# Fitting a minibinder to the loops and strands of a DUF4176 protein

A surface that mixes oily side chains with charged, polar loops poses an awkward chemical problem. A binder has to cover the hydrophobic parts without stranding the polar groups beside them, which give up water as the proteins meet. The target here, a DUF4176 domain-containing protein from Bacillaceae, offered such a surface to a 94-residue helical minibinder.

Target sequence: MSNTLLPIGSVVKILNVRKIVMIYGRNQLQTSSQKRYDYVSVPYPEGNINENYNLFFNHDMIEEVLFEGYQTQEEKALQETFKG

Starting binder: ERLEEAREALRFLLQFFEDDEEAERFLQEMQGVEGSAEKIRKLIEKFFPEPLRRFVLNLLAAGVGGDDEDISDETLVEAFKLFVEAAKEYLAEQ

Structure prediction before any mutation:
């Protein structure tokens, strides 16, 4: 099942959007909406410009994973904390 | 200063469109909705899917300095004027 969140550094294409983004964080609270999202991202290749350019979205919006970020045992352990 | 920020934000936002024809259509339709927050919000809904709408609204308002949860109609209309100016410049260059 694809319930495991992508590692940070993953570059993805979002449905109906030409601009690609890099995953910067997972299991994130968007303070402006008080909603929790699977991901917060920064634009690729610009990176972190400022918080107004950060895009929050859930995994079901990902059309394609262009690059999967680096995985270690530490990342896998962190993923287990998101399931609770 | 604020116009320069609006120019940068607009050029960034145009990268989100599927193709350049859709981007140009968005820029043209921006001219027709200036001054009406209701029409501005409907324009954004027309061109951007649900997860992007808040992002677009926040980006359009960032040059005016709103810091609350939602963007007021007054703030949106004022910020949008700068984006209309940026759009006119962009279209004239193309």
């Amino acid at each position: 099942m694809s319930n495991t969140l992508l590692p940070i550094g993953s570059v993805v294409k979002i449905l109906n959007v030409r601009k690609i983004v890099m995953i910067y964080g997972r299991n994130q609270l968007q303070t402006s909406s008080q909603k929790r999202y699977d991901y917060v991202s920064v634009p690729y290749p610009e990176g972190n410009i400022n918080e107004n350019y950060n895009l929050f979205f859930n995994h079901d919006m990902i059309e394609e994973v262009l690059f999967e970020g680096y995985q270690t045992q530490e990342e896998k352990a962190l993923q287990e904390t998101f399931k609770g | 200063e604020r116009l320069e920020e609006a120019r940068e934000a607009l050029r960034f936002l145009l990268q989100f469109f599927e193709d350049d024809e859709e981007a140009e259509r968005f820029l043209q339709e921006m001219q027709g909705v200036e001054g009406s927050a209701e029409k501005i919000r409907k324009l954004i809904e027309k061109f951007f899917p649900e997860p992007l709408r808040r992002f677009v609204l926040n980006l359009l308002a960032a040059g005016v300095g709103g810091d609350d949860e939602d963007i007021s109609d007054e703030t949106l209309v004022e910020a949008f004027k700068l984006f209309v100016e940026a759009a006119k410049e962009y279209l004239a260059e193309q």

Nothing here was measured: the structures were computed, and every change in binding is a prediction from the modelled interface.

The binder began with its first helix and the following loop against target residues N16 to K19, and its fourth helix against target Y53, N54, L55 and M61. Each step mutated the baseline, meaning the best binder so far.

## The end of helix 1 and the far side of the interface

Step 1 was F16V, at the end of helix 1, where the phenylalanine had rested on target V17 and K19 and shared a backbone hydrogen bond with R18. Predicted binding improved, and this became the baseline. The valine only grazed target N16 and V17, but binder F12 now reached target E46 and I49, and the backbone of binder L14 bonded to R18. The smaller side chain may have let the helix settle differently.

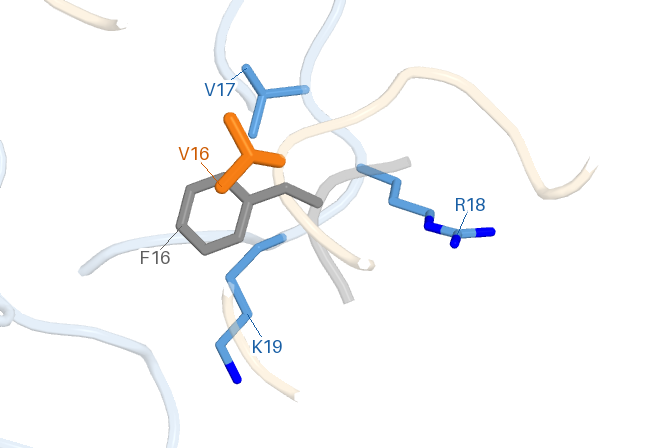
F16V with target V17, R18 and K19; in the close-ups, the old side chain is gray, the new one orange and the target's residues blue. In every panel, a dashed line is a polar contact in that particular model; the text follows the consensus of the predictions, so the two can differ.

Step 2, A62D, replaced a helix 4 alanine that sat against target N52 and Y53. The mutation was predicted to lower binding and was dropped. The aspartate only brushed N52 and no longer met Y53. A carboxylate is costly to strip of water, so it probably suited this close approach less than a methyl group did.

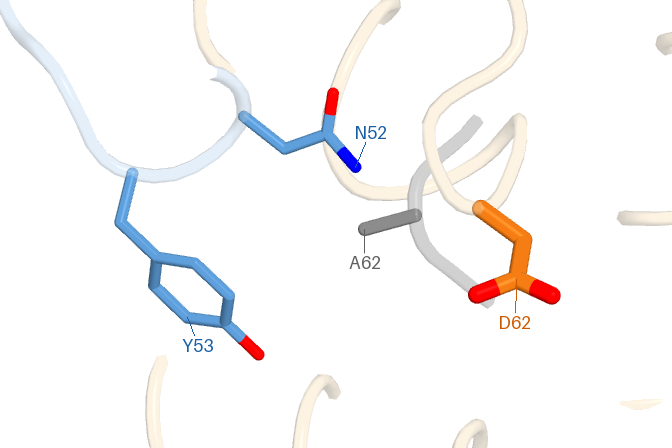
A62D with target N52 and Y53.

Step 3 made F17V in the loop after helix 1, where the phenylalanine's backbone had paired with that of target R18. The modelled binder now bound less readily, so F17 stayed. The valine hardly met R18, and binder Q15 and E18 lost backbone bonds to target R18 and N16, although binder V16 gained one to R18.

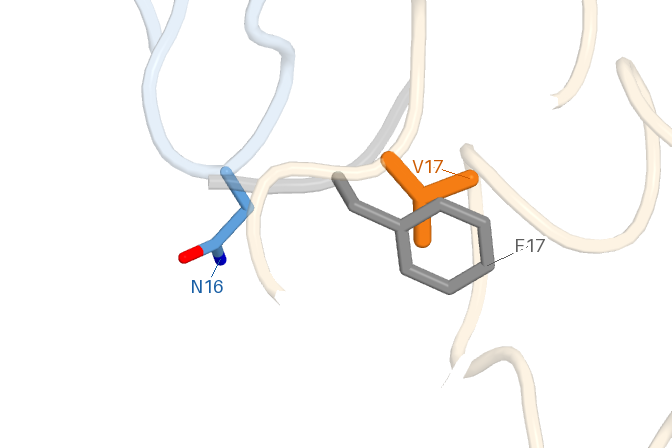
F17V with target N16.

Step 4 tried F17L at the same backbone-pairing position. With leucine in the baseline, predicted binding declined, and F17 stayed again. The leucine's backbone still bonded to target R18, but the backbone-to-backbone pairing was gone, and binder F12 lost target E46 and I49. Since both replacements fell short, the ring may have helped hold the loop in shape.

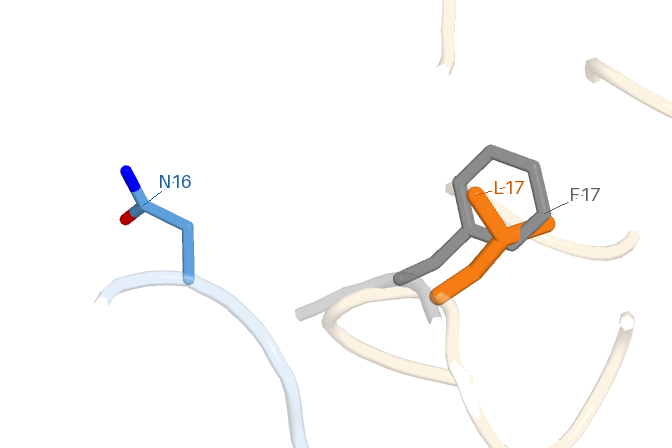
F17L with target N16.

## Helix 1 and its neighbours

Step 5 combined F12L, Q15A and D20E. Binder F12 had spanned target K19, P43, E46, I49 and Y53; Q15 had lain against R18 and K19, bonding to both backbones; and D20, in helix 2, had formed a salt bridge with R18. Predicted binding deteriorated sharply, and all three were discarded. The leucine reached only Y53, the alanine kept only K19, and the glutamate found no lasting partner. Lost packing and the lost salt bridge could both have mattered.

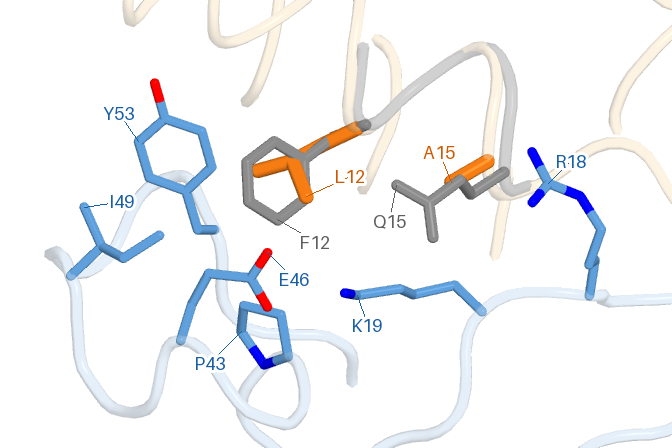
F12L and Q15A with target R18, K19, P43, E46, I49 and Y53.

Step 6 paired V16Y with L59Y. The valine had skimmed target N16 and V17, while the helix 4 leucine had leaned on Y53. The pair was predicted to leave binding about intact, and the baseline stood. Binder Y16 lay against target V17 and K19, and Y59 kept the Y53 contact. A ring could evidently fit at position 16, though the two mutations may have offset each other.

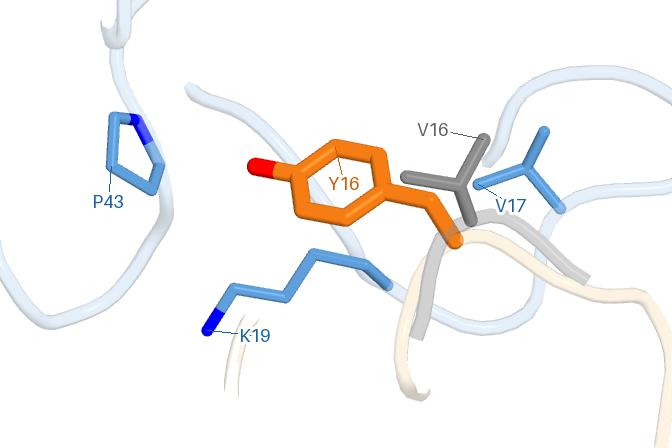
V16Y with target V17, K19 and P43.

Step 7 brought F12M, Q15D and E69G. F12 and Q15 still held their contacts around target R18, K19 and Y53, and the loop residue E69 lightly touched target S32. The binder was now expected to bind more readily, and all three were carried forward. The methionine covered K19, P43 and Y53, and the glycine stayed near S32. The aspartate retained both backbone bonds and added a salt bridge to R18. That charge pairing was a plausible source of the gain, but it was not tested alone.

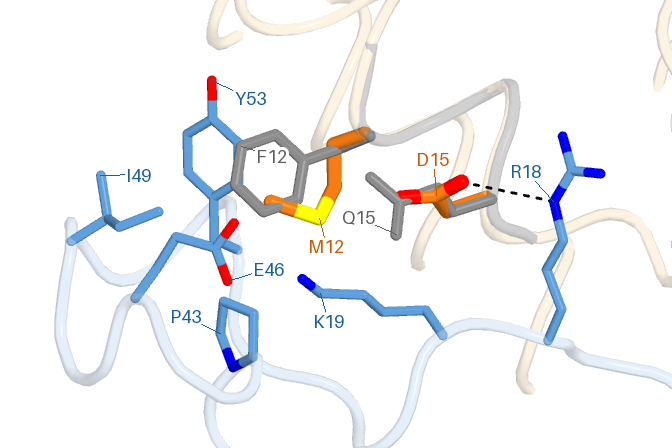
F12M and Q15D with target R18, K19, P43, E46, I49 and Y53.

Step 8 applied M12F, L14A and D67K. Binder M12 had covered target K19, P43 and Y53, the backbone of L14 had bonded to R18, and D67 had grazed N52. With these in the baseline, computed binding declined, and the set was dropped. The phenylalanine regained E46 and I49, and the other two positions kept their contacts, but binder D68 lost its packing against target E51 and N52. Broader contact at position 12 did not ensure a better design.

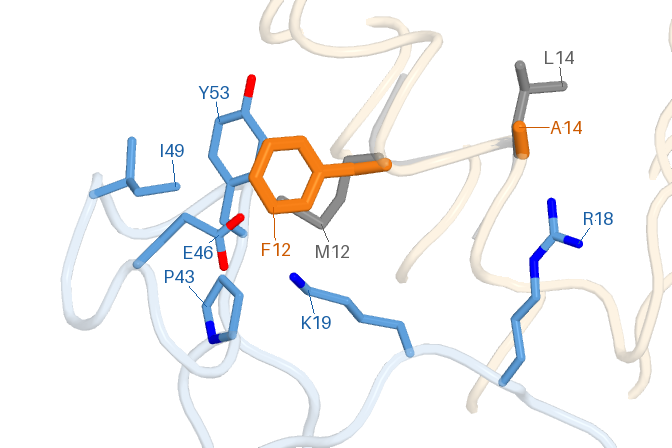
M12F and L14A with target R18, K19, P43, E46, I49 and Y53.

Step 9 was E8Q, earlier in helix 1, where the glutamate had just reached target Y53. Predicted binding remained comparable, so E8 stayed. The glutamine made the same faint contact, suggesting that the charge itself mattered little.

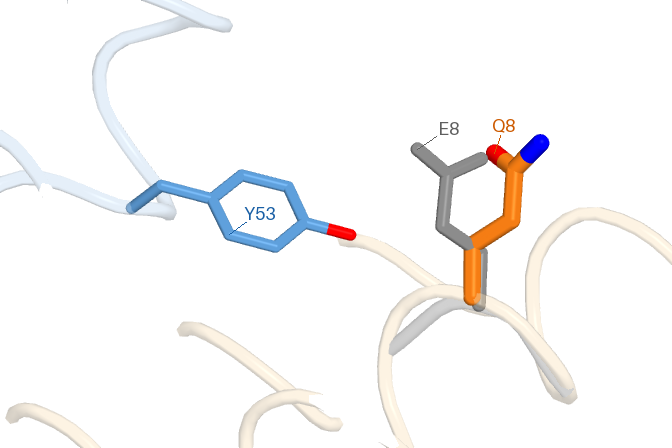
E8Q with target Y53.

## Helix 4, its trailing loop and the surrounding contacts

Step 10, D67E, lengthened an acidic loop residue that had lightly touched target N52. It was predicted to leave binding much as it was, and was not adopted. The contacts did not change, as might be expected at the fringe of an interface.

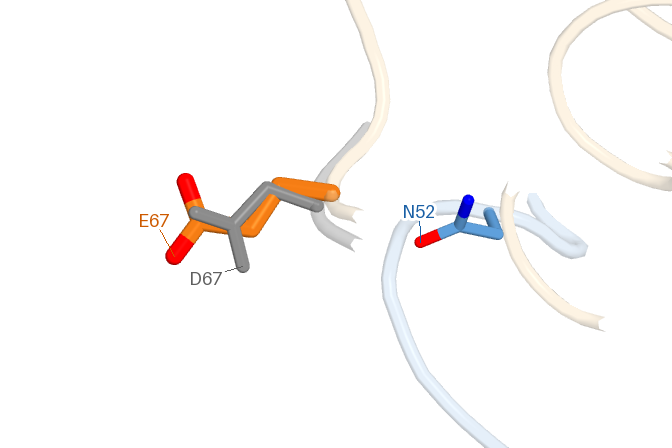
D67E with target N52.

Step 11 combined D67K and D68A. D67 had grazed target N52, while D68 had rested on E51 and N52, with a backbone bond to N52 and its negative charge close to that of E51. The modelled binder now bound more readily and became the baseline. The lysine remained peripheral, and the alanine still lay against both target residues. Relief of charge repulsion was the likely reason, to which either mutation could have contributed.

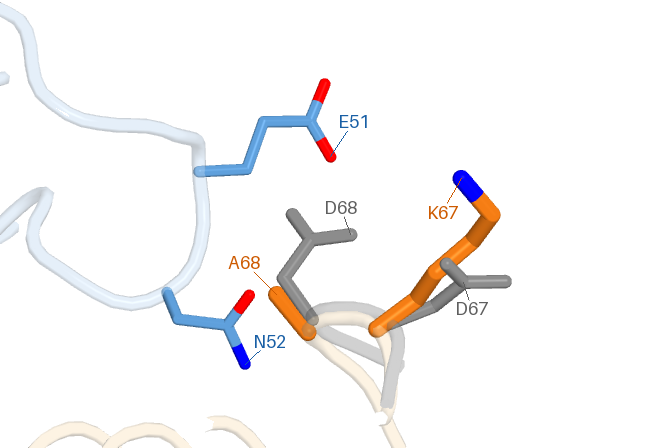
D68A and D67K with target E51 and N52.

Step 12 made M12F, M30L and A62D. Binder M12 had met target K19, P43 and Y53, M30 in helix 2 had no consistent partner, and A62 had sat against N52 and Y53. Once they were introduced, predicted binding declined steeply, and none was kept. The phenylalanine added E46 and I49, L30 stayed out of contact, and the aspartate hydrogen-bonded to target N50, N52 and Y53. Meanwhile, binder P51 lost target Y37 and F56. The aspartate was a suspect, given step 2: its new bonds may not have repaid the cost of shedding water.

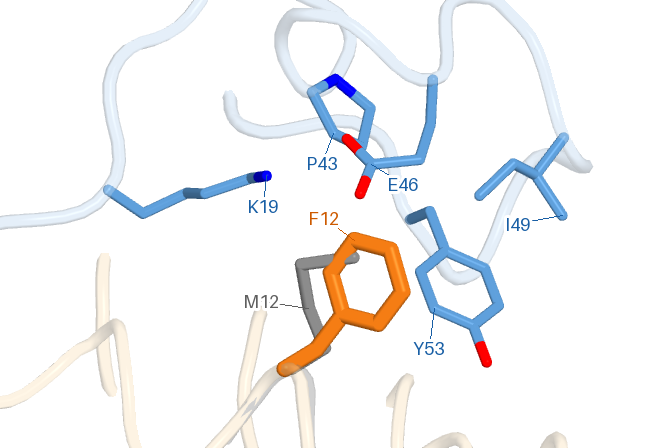
M12F with target K19, P43, E46, I49 and Y53.

Step 13 was L59F, at the leucine that leaned on target Y53. Predicted binding deteriorated markedly, so L59 stayed. The phenylalanine still met Y53, but binder A62 lost that contact, M12 lost target K19, and D15 lost its backbone bond to R18. The ring may have shifted the binder, though size alone was an incomplete explanation, since tyrosine had been tolerated here alongside V16Y.

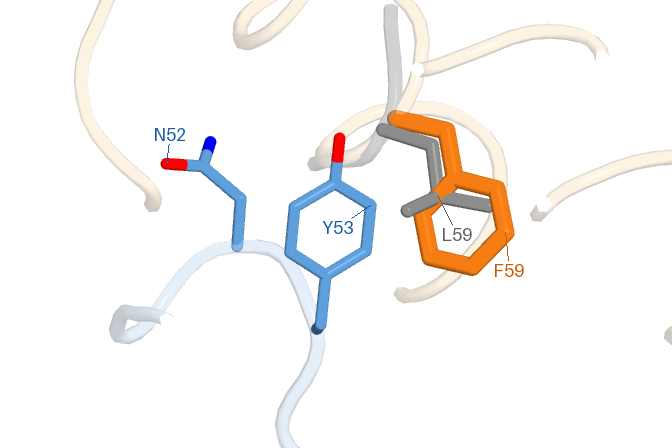
L59F with target N52 and Y53.

Step 14 joined L14F, P51R and L52E. The backbone of binder L14 had bonded to target R18. In helix 4, P51 had nestled against target Y37, F56, F57 and M61, and L52 against V17, L55 and M61. The trio was predicted to lower binding drastically and was discarded. The variant could not be placed reliably on the target, so its contacts were unknown. Two charges aimed at a hydrophobic patch were a likely cause, although L14F could also have disturbed the binder.

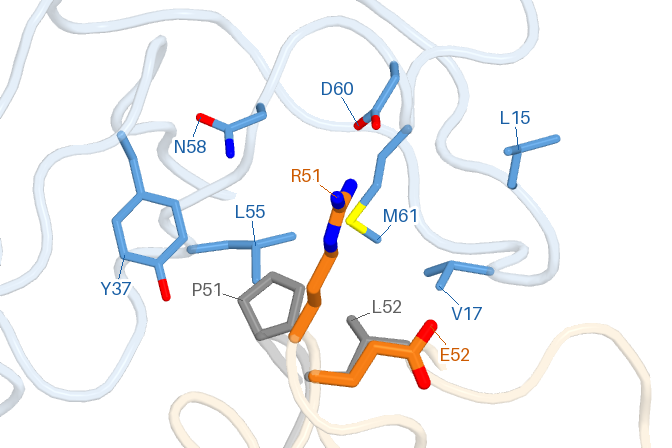
P51R and L52E, with the variant laid onto the earlier design's pose, beside target L15, V17, Y37, L55, N58, D60 and M61.

Step 15 paired M12F with G66K. The methionine had covered target K19, P43 and Y53, and the loop glycine had bonded to N52 through its backbone. The binder was expected to bind about as before, and the baseline stood. The phenylalanine again added E46 and I49, while the lysine preserved the backbone bond. This suggested that M12F was not the main problem in steps 8 and 12.

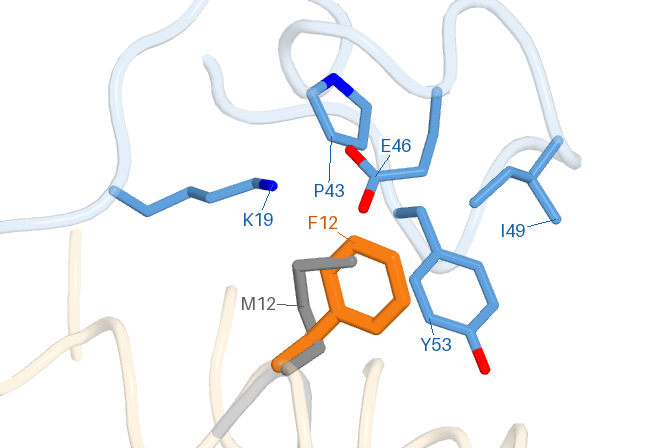
M12F with target K19, P43, E46, I49 and Y53.

## Side chains along helices 1 and 4

Step 16 introduced E1S, E8F and R54Q. Binder E1 had no regular target contact, E8 had just reached Y53, and R54 had skimmed Q30, S32 and S33. With these in the baseline, predicted binding improved, and all three were kept. Binder F8 lay against target I49 and Y53, and M12 gained E46. The serine stayed clear of the target, and the glutamine grazed Q30 and S32. The ring plausibly supplied hydrophobic cover that glutamate and glutamine could not, though its effect was not isolated.

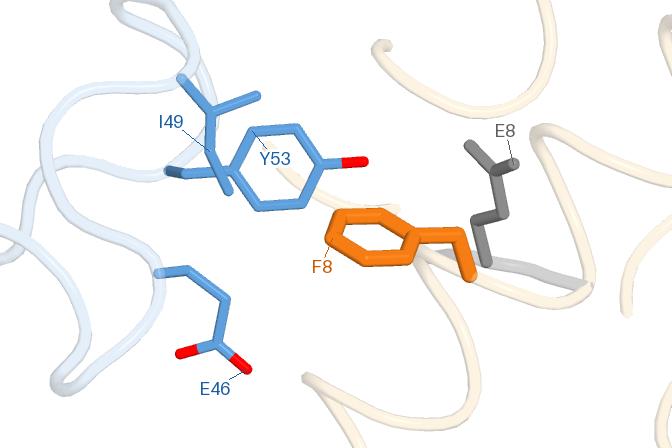
E8F with target E46, I49 and Y53.

Step 17 combined A9G, L52Y and K67N. Binder A9 had brushed target Y53, L52 had rested on V17 and L55, and K67 had grazed N52. Predicted binding deteriorated greatly, and the set was rejected. The glycine lost contact and the asparagine remained peripheral. The tyrosine added target I14 and M61 and bonded to the backbone of L15, but binder F17 and E18 lost their backbone pairings with target R18 and N16. The larger ring may have displaced that loop, or glycine may have weakened helix 1.

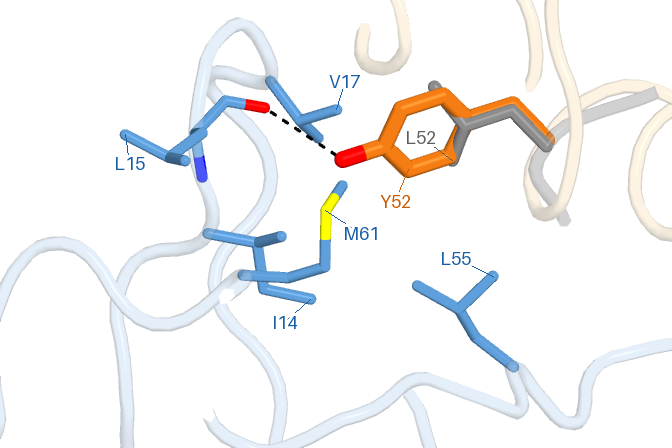
L52Y with target I14, L15, V17, L55 and M61.

## What the target wants

The best design came from step 16 and carried E1S, E8F, F12M, Q15D, F16V, R54Q, D67K, D68A and E69G. Its interface was modelled with confidence, and its predicted binding was far better than that of the starting binder.

Final binder: SRLEEARFALRMLLDVFEDDEEAERFLQEMQGVEGSAEKIRKLIEKFFPEPLRQFVLNLLAAGVGGKAGDISDETLVEAFKLFVEAAKEYLAEQ

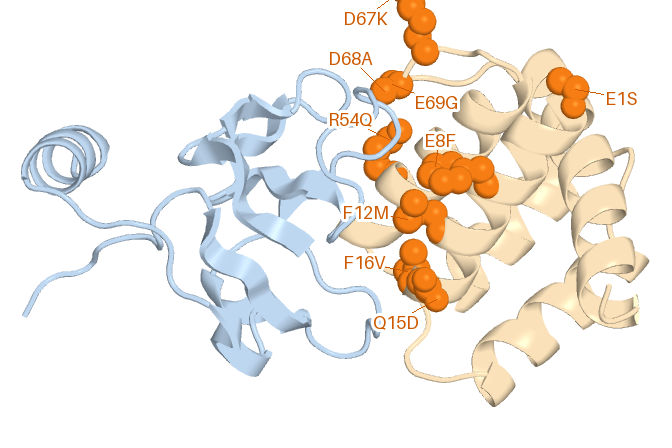
The whole final complex, with the target in pale blue, the binder in pale orange and the side chains that differ from the start as orange spheres.

Along the target's N16 to K19 loop, the predictions favored backbone hydrogen bonds from binder positions 14, 15, 17 and 18, with aspartates at 15 and 20 pairing with target R18. Valine did better than phenylalanine at binder position 16, while phenylalanine beat both valine and leucine at 17.

Around target Y53, they favored hydrophobic cover from binder F8, methionine or phenylalanine at 12, leucine at 59 and a small alanine at 62. Binder F55 also lay there throughout, though it was never varied. Binder P51 and L52 covered the neighbouring oily patch, including target Y37, L55, F56, F57 and M61. Beside target E51, the favored loop had lysine at 67 and alanine at 68 in place of two acids.

The predictions argued against aspartate at binder position 62 and phenylalanine at 59. Less directly, because those mutations came in groups, they also argued against charges at 51 and 52, tyrosine at 52, and giving up the D20 salt bridge.